Interviewer: The target is a DNA-binding response regulator from Flavobacteriaceae.

Target sequence: MPQKNNLHIIIAEDDNDDADVIFETFNQNPNFGKVSLVANGEELLNYLKDTANESPDVILTDINMPIVDGIEALQQILNNSDLKDIPCFVYSTSINPSYKEKCDDLGVKAYLIKPYSFEAFAEIPKTILSIIQA

Starting minibinder sequence: HPLTPYEARKKAYAAKYLKKATAEIAELKIMLEASKAALARHIREHGNGQPAKRRTAEIWVDFYKEDIIRKTNIYNDLYAVYVAM

Structure prediction before any mutation:
Amino acid sequence: MPQKNNLHIIIAEDDNDDADVIFETFNQNPNFGKVSLVANGEELLNYLKDTANESPDVILTDINMPIVDGIEALQQILNNSDLKDIPCFVYSTSINPSYKEKCDDLGVKAYLIKPYSFEAFAEIPKTILSIIQA
Amino acid sequence: HPLTPYEARKKAYAAKYLKKATAEIAELKIMLEASKAALARHIREHGNGQPAKRRTAEIWVDFYKEDIIRKTNIYNDLYAVYVAM
């Protein structure tokens, strides 16, 4: 049967091993028909602003990235009238109190803990779907 | 019996993150002690004055304490998976 939602997620992740795992995790989930991967906040912003690209249904970003970090990218996205309605998620290995407050103020849908194991990565798409479909 | 390709990749990923968690826990312990010292200095210099700044310092001490506990639990769980393979 064809995938009912056929969602497009864009993921910003600068660690190659984490990028490989998160890409495979979403690509194996039948609700996600397209998974785009960028390495930093600048690439994320460039992707979203390029009219040749399809607009994603979901944004997931790591916080600690070079060049433009995840918080800087989200500030530009969530303050842009063309982009602000795309649900945005952040993941990180810890929940820094300052970043949690900034994410809440910006309207980020959730601040997720980046897991350390393959099996736990499967929970990320489930959590995102649960929030989007609520 | 030898590991399957999937099991070998899972074991290598676990080994990477055992090392990463060890380094992160060590850094968090340093940051915890620094945050405790900063809180103690604030109390020494201001007593009960500037309560918002004191609460901020307390929040960071609590964050480092809780994050050390959380990462230590993750390390222990990951270690158990690693040695079982």

Designer: Every structure and outcome here is a computed prediction, with nothing measured in a lab.

Interviewer: How does the binder swap Y13W stack up against the starting design, our running best?

Designer: Roughly level in predicted binding, so Tyr13 stays. From helix 1, it lies against the target's Asp17, Val21 and Tyr116 through Phe118, and hydrogen-bonds to Asp18. Tryptophan gives up Asp17, Asp18 and Ser117, but reaches Phe121 and bonds to the backbone of Tyr116. The gains and losses seem to cancel.

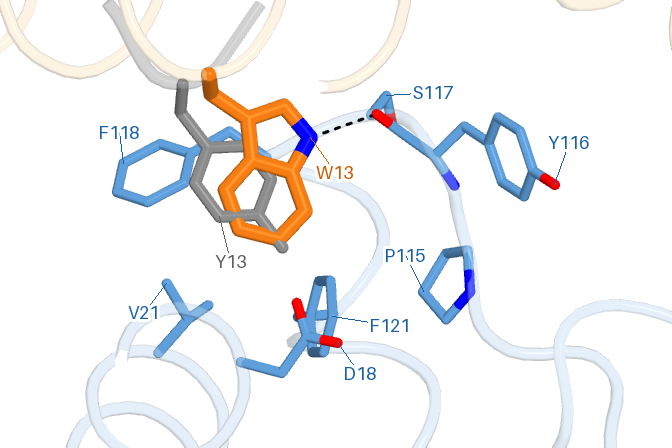
Y13W, with the old side chain gray, the new one orange, and target residues including Asp18, Val21, Tyr116, Phe118 and Phe121 blue. Throughout, dashed lines are the polar contacts of just the one model drawn; only those that persist from model to model count as bonds in the text.

Interviewer: How does K10N compare with the running best in affinity?

Designer: It is predicted to fall short. Lys10, on helix 1, rests against the target's Phe118 and Glu119 and forms a salt bridge with the latter. Asparagine may be too short to cover that patch, but this variant has no reliable modelled pose to confirm it.

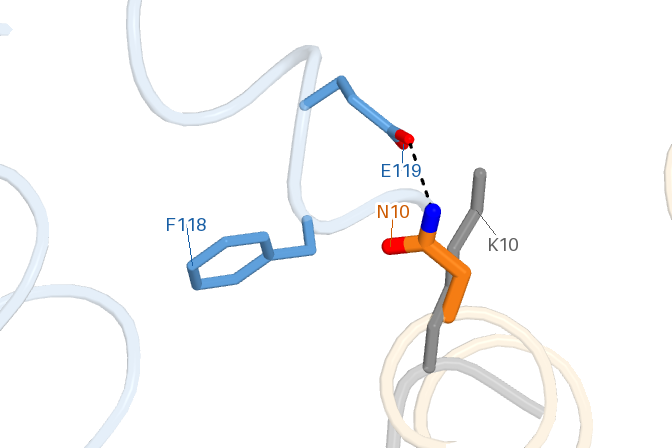
K10N beside the target's Phe118 and Glu119.

Interviewer: True or false: with K71T, the binder no longer binds as well as the running best.

Designer: True, it is expected to bind less well. Lys71, on helix 2, hydrogen-bonds to the target's Tyr116 and the backbone of Thr93. Threonine probably cannot span that distance, though its placement is uncertain.

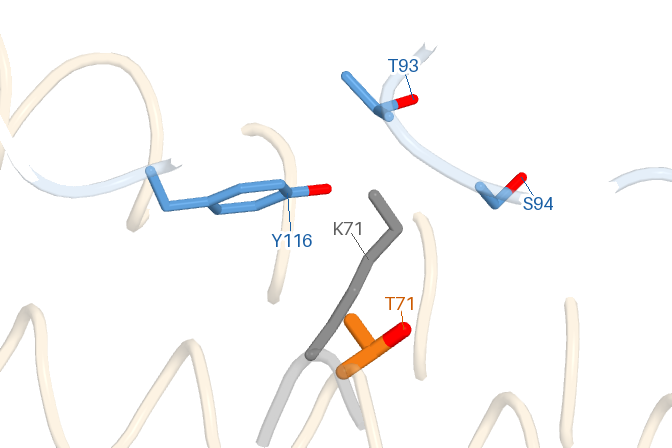
K71T with the target's Thr93, Ser94 and Tyr116.

Interviewer: Rank D67H against the running best: which binds more strongly?

Designer: The running best, by a wide predicted margin. Asp67, on helix 2, only grazes the target's Ser94, so its contacts don't explain so large a loss. A bulky ring may fit poorly beside that loop, but there is no dependable structure of the variant to check.

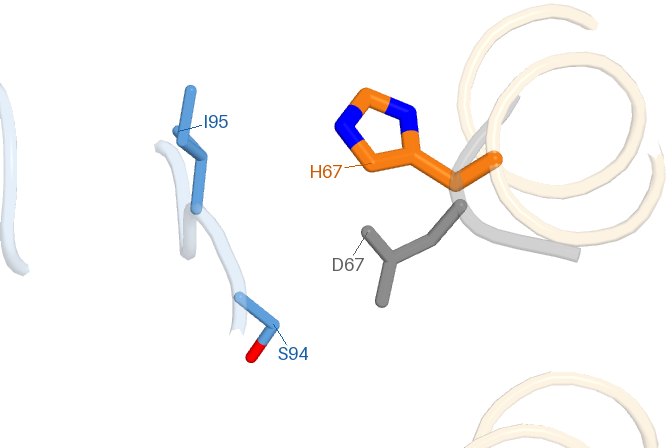
D67H near the target's Ser94 and Ile95.

Interviewer: Where does I74Y stand against the running best?

Designer: Behind it in modelled binding. Ile74, on helix 2, provides a nonpolar surface for the target's Tyr116. How the variant would sit is unclear; my inference is that a larger, polar-tipped ring crowds that spot.

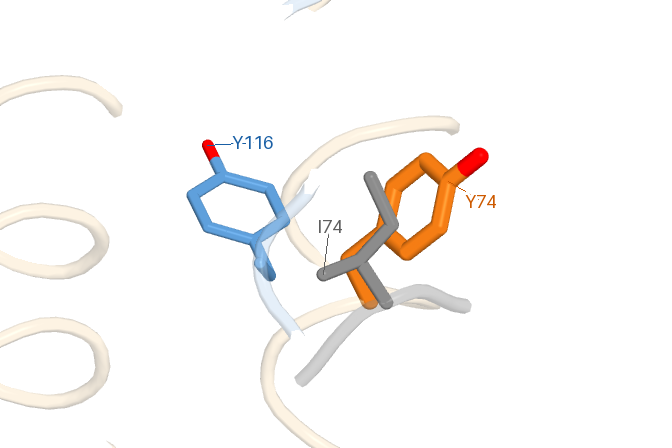
I74Y and the target's Tyr116.

Interviewer: I would like to know how K16E compares with the running best.

Designer: It matches it closely in predicted affinity, and Lys16 stays. This helix 1 lysine forms salt bridges with the target's Asp15 and Asp17, whereas glutamate puts a like charge near Asp17. The binder's Tyr13 and Tyr17 also lose their hydrogen bonds to the target's Asp18. New contacts may compensate: binder Lys20 pairs with target Asp15, and Tyr13 bonds to the backbone of target Pro115.

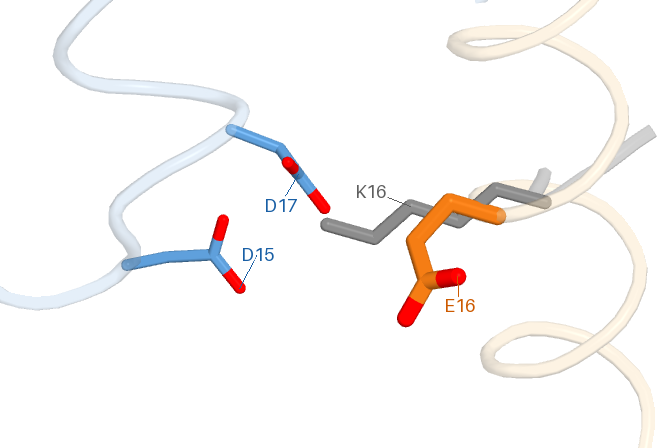
K16E beside the target's Asp15 and Asp17.

Interviewer: True or false: K71Y binds less well than the running best.

Designer: False; it is predicted to bind about as well, and Lys71 stays. Tyrosine still hydrogen-bonds to the target's Thr93, which may be why it succeeds where the shorter threonine does not. The target's Tyr116 loses its bonds to binder positions 71 and 24, while the binder's Arg70 gains contact with target Ser94.

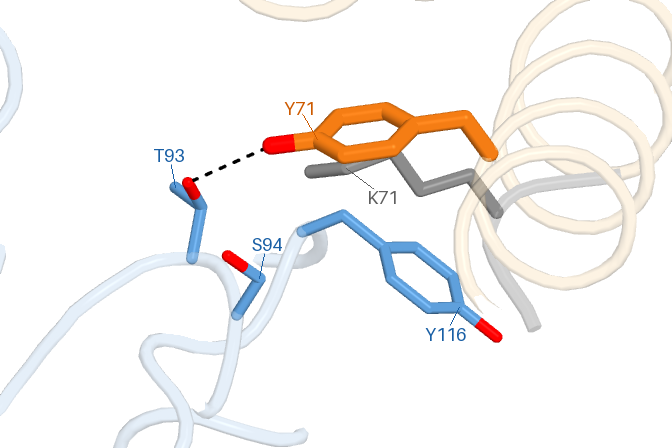
K71Y with the target's Thr93, Ser94 and Tyr116.

Interviewer: Which binds more strongly, K71E or the running best?

Designer: The running best, according to the prediction. The variant cannot be placed with confidence, but a charged glutamate cannot donate the hydrogen bonds that lysine offers the target's Thr93 and Tyr116. Taken with threonine and tyrosine, that suggests this position needs both reach and a donor group.

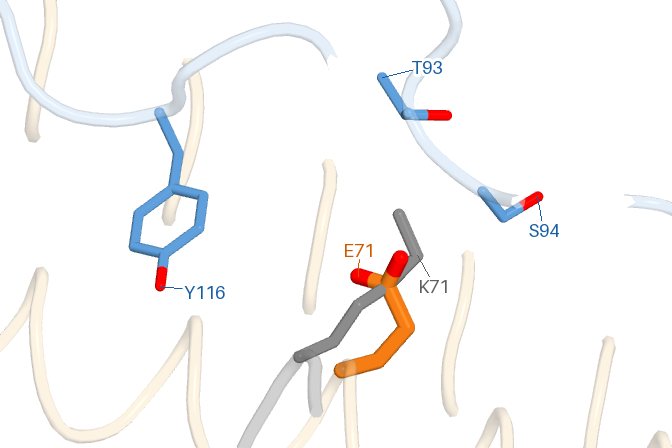
K71E near the target's Thr93, Ser94 and Tyr116.

Interviewer: How does F63G stack up against the running best?

Designer: Behind it in computed binding. Phe63, on helix 2, lies across the target's Ile95, Asn96 and Pro97. Glycine removes that ring and also tends to destabilize helices. Either could matter, and the variant's pose is too uncertain to tell them apart.

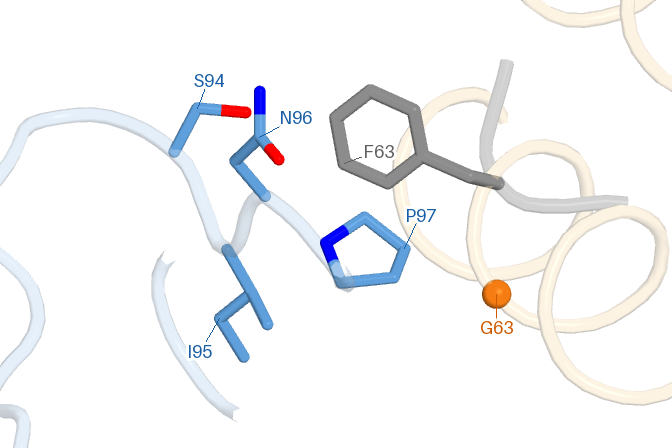
F63G with the target's Ser94, Ile95, Asn96 and Pro97.

Interviewer: How does the affinity of L28E compare with that of the running best?

Designer: It is predicted to outperform it, so this variant becomes the running best. Leu28, on helix 1, makes no consistent target contact, and glutamate only brushes the target's Ser94. Around it, however, hydrogen bonds appear from binder Glu24 to target Thr93, and from binder Asp67 and Lys71 to Ser94. Lys71 releases the Thr93 backbone, and the binder's Tyr13 and Leu78 lose contact with target Tyr116. The benefit seems to come from a rearranged polar network around the loop.

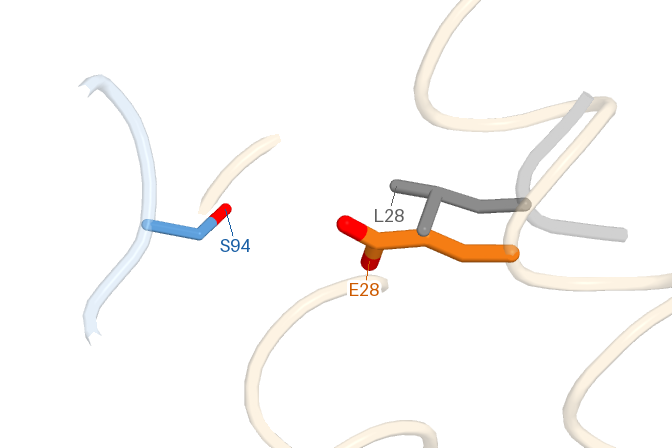
L28E near the target's Ser94.

Interviewer: True or false: adding K10E leaves binding weaker than in the running best.

Designer: False; modelled binding is about the same, and the swap is not kept. In this background Lys10 touches only the target's Phe118, and glutamate does likewise. Since the shorter asparagine fares worse, enough side-chain length to meet the ring may matter more than charge, although that trial uses the starting design.

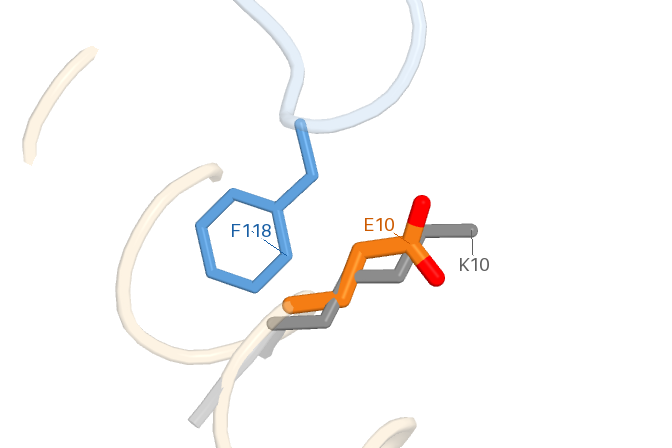
K10E beside the target's Phe118.

Interviewer: Rank Y17N against the running best.

Designer: The variant appears far stronger in the prediction and becomes the running best, with L28E retained. Tyr17, on helix 1, hydrogen-bonds to the target's Asp18 and leans on Tyr116. Asparagine keeps the Tyr116 contact and bonds to its backbone. Meanwhile, binder Lys20 forms a salt bridge with Asp18, and binder Lys71 settles against target Thr93. A smaller residue plausibly fits the target backbone better while freeing Asp18 for a charged partner.

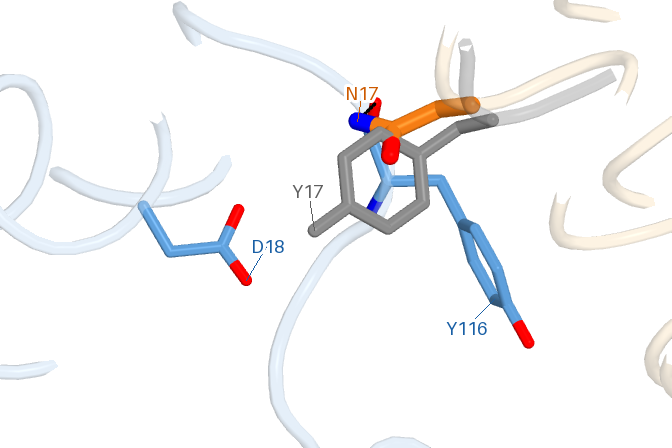
Y17N with the target's Asp18 and Tyr116.

Interviewer: How does K19R fare against the running best?

Designer: Roughly level in predicted binding, so Lys19 stays. Neither residue at this helix 1 position keeps a lasting contact with the target, and both are positive, so the interface probably sees little difference.

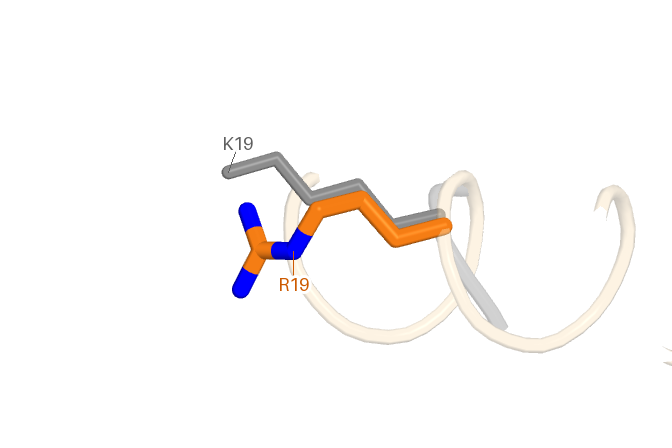
K19R, with no target residue close enough to be drawn.

Interviewer: How does I74V compare with the running best in affinity?

Designer: The two are computed to match closely, and Ile74 stays. Valine still meets the target's Tyr116, and binder Arg70 picks up a contact with target Ile113. Given the earlier loss with tyrosine, this position seems to suit a compact nonpolar side chain.

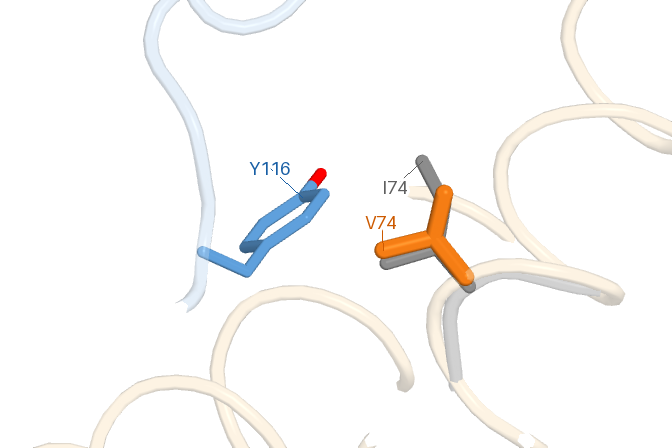
I74V beside the target's Tyr116.

Interviewer: True or false: with K71L, the binder no longer holds the target as well as the running best.

Designer: True, it is predicted to bind far less well. Lys71 now lies against the target's Thr93 and hydrogen-bonds to Ser94. Leucine touches target Tyr116 instead, and the binder's Glu28 and Asp67 also lose the bonds they make to Ser94 in the running best. Leucine has no donor group, and I suspect the lysine also helps hold those two acidic neighbours in place.

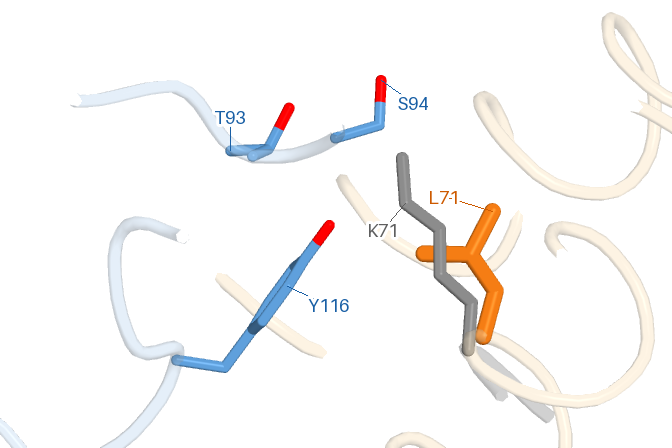
K71L with the target's Thr93, Ser94 and Tyr116.

Interviewer: Between N17S and the running best, which binds more strongly?

Designer: Neither; they look equivalent in the prediction, and Asn17 stays. Serine touches the target's Tyr116 and bonds to its backbone, just as asparagine does. That supports the idea that a small polar residue able to make this bond is what counts.

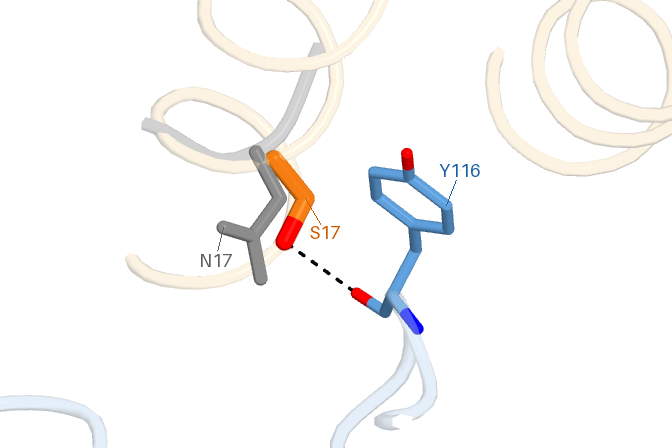
N17S beside the target's Tyr116.

Interviewer: How does the binder swap E24D stack up against the running best?

Designer: Behind it in expected binding. The binder's Glu24, on helix 1, hydrogen-bonds to the target's Thr93 and Tyr116 and also rests against Tyr116. Aspartate, one carbon shorter, keeps the bonds but loses that packing. Binder Lys20 gains contact with both target residues. On helix 2, Ile59 leaves target Pro97, and Trp60 trades target Asn96 and Ser98 for Ile95. Keeping the bonds with a shorter arm may shift how the binder sits.

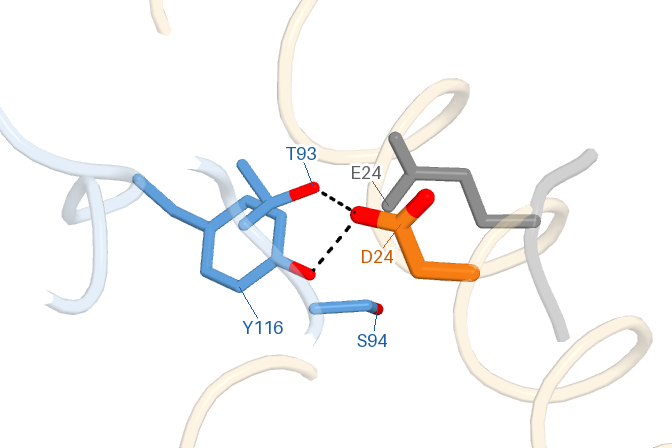
E24D with the target's Thr93, Ser94 and Tyr116.

Interviewer: I would like to know how D67S compares with the running best.

Designer: It falls short in predicted affinity. Asp67 hydrogen-bonds to the target's Ser94, which serine hardly reaches. Elsewhere, binder Arg70 gains contact with target Ile113, while binder Lys10 loses target Phe118. With histidine also unfavourable, aspartate's size and charge seem well matched to this spot.

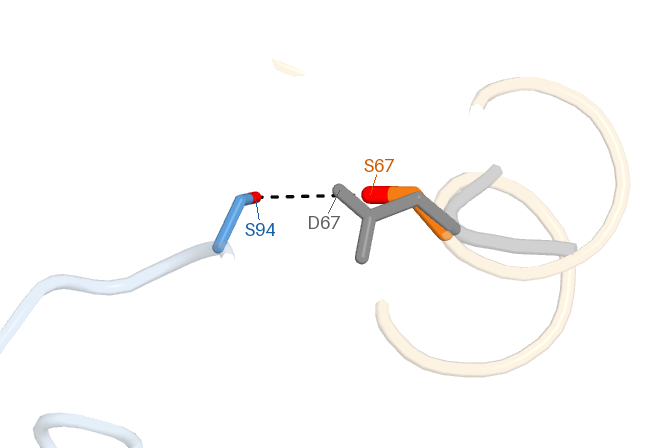
D67S near the target's Ser94.

Interviewer: Which design is the best overall?

Designer: The one carrying L28E and Y17N, which is predicted to bind far better than the start and has a confidently modelled interface.

Its sequence is: HPLTPYEARKKAYAAKNLKKATAEIAEEKIMLEASKAALARHIREHGNGQPAKRRTAEIWVDFYKEDIIRKTNIYNDLYAVYVAM

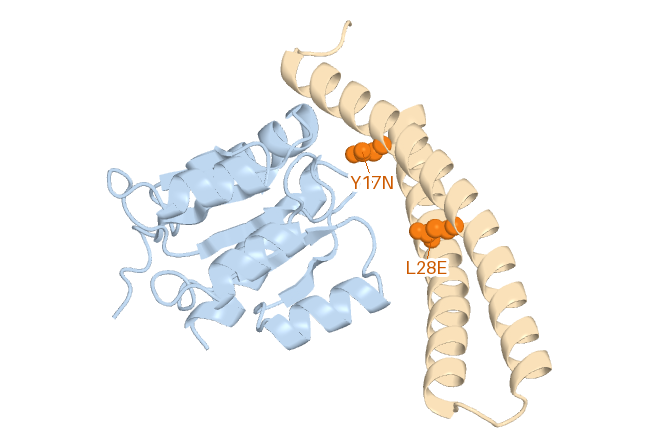
The whole final complex, with the target pale blue, the binder pale orange, and the side chains changed by Y17N and L28E as orange spheres.

Interviewer: What does this target want from a binder?

Designer: The predictions favor a polar network around the target's Thr93 and Ser94, supplied by the binder's Glu24, Glu28, Asp67 and Lys71. Position 71 appears to need a long hydrogen-bond donor, with tyrosine matching lysine in the starting design. Around the target's Tyr116, they favor asparagine or serine at binder position 17 to bond to the backbone, and isoleucine or valine at 74, alongside Ala21.

Packing flanks this centre. The binder's Ile59, Trp60 and Phe63 cover the region around target Pro97, while its Tyr6, Arg9, Lys10 and Tyr13 surround target Phe118. Position 13 accepts tyrosine or tryptophan. Salt bridges link binder Lys10, Lys16 and Lys20 to the target's acidic residues, yet reversing the charge at 10 or 16 makes little predicted difference.

The predictions argue against leucine, threonine or glutamate at 71, histidine or serine at 67, aspartate at 24, tyrosine at 74, glycine at 63 and asparagine at 10. The largest modelled losses come at 67 and 71, so the side chains facing the target's Ser94 deserve the most care.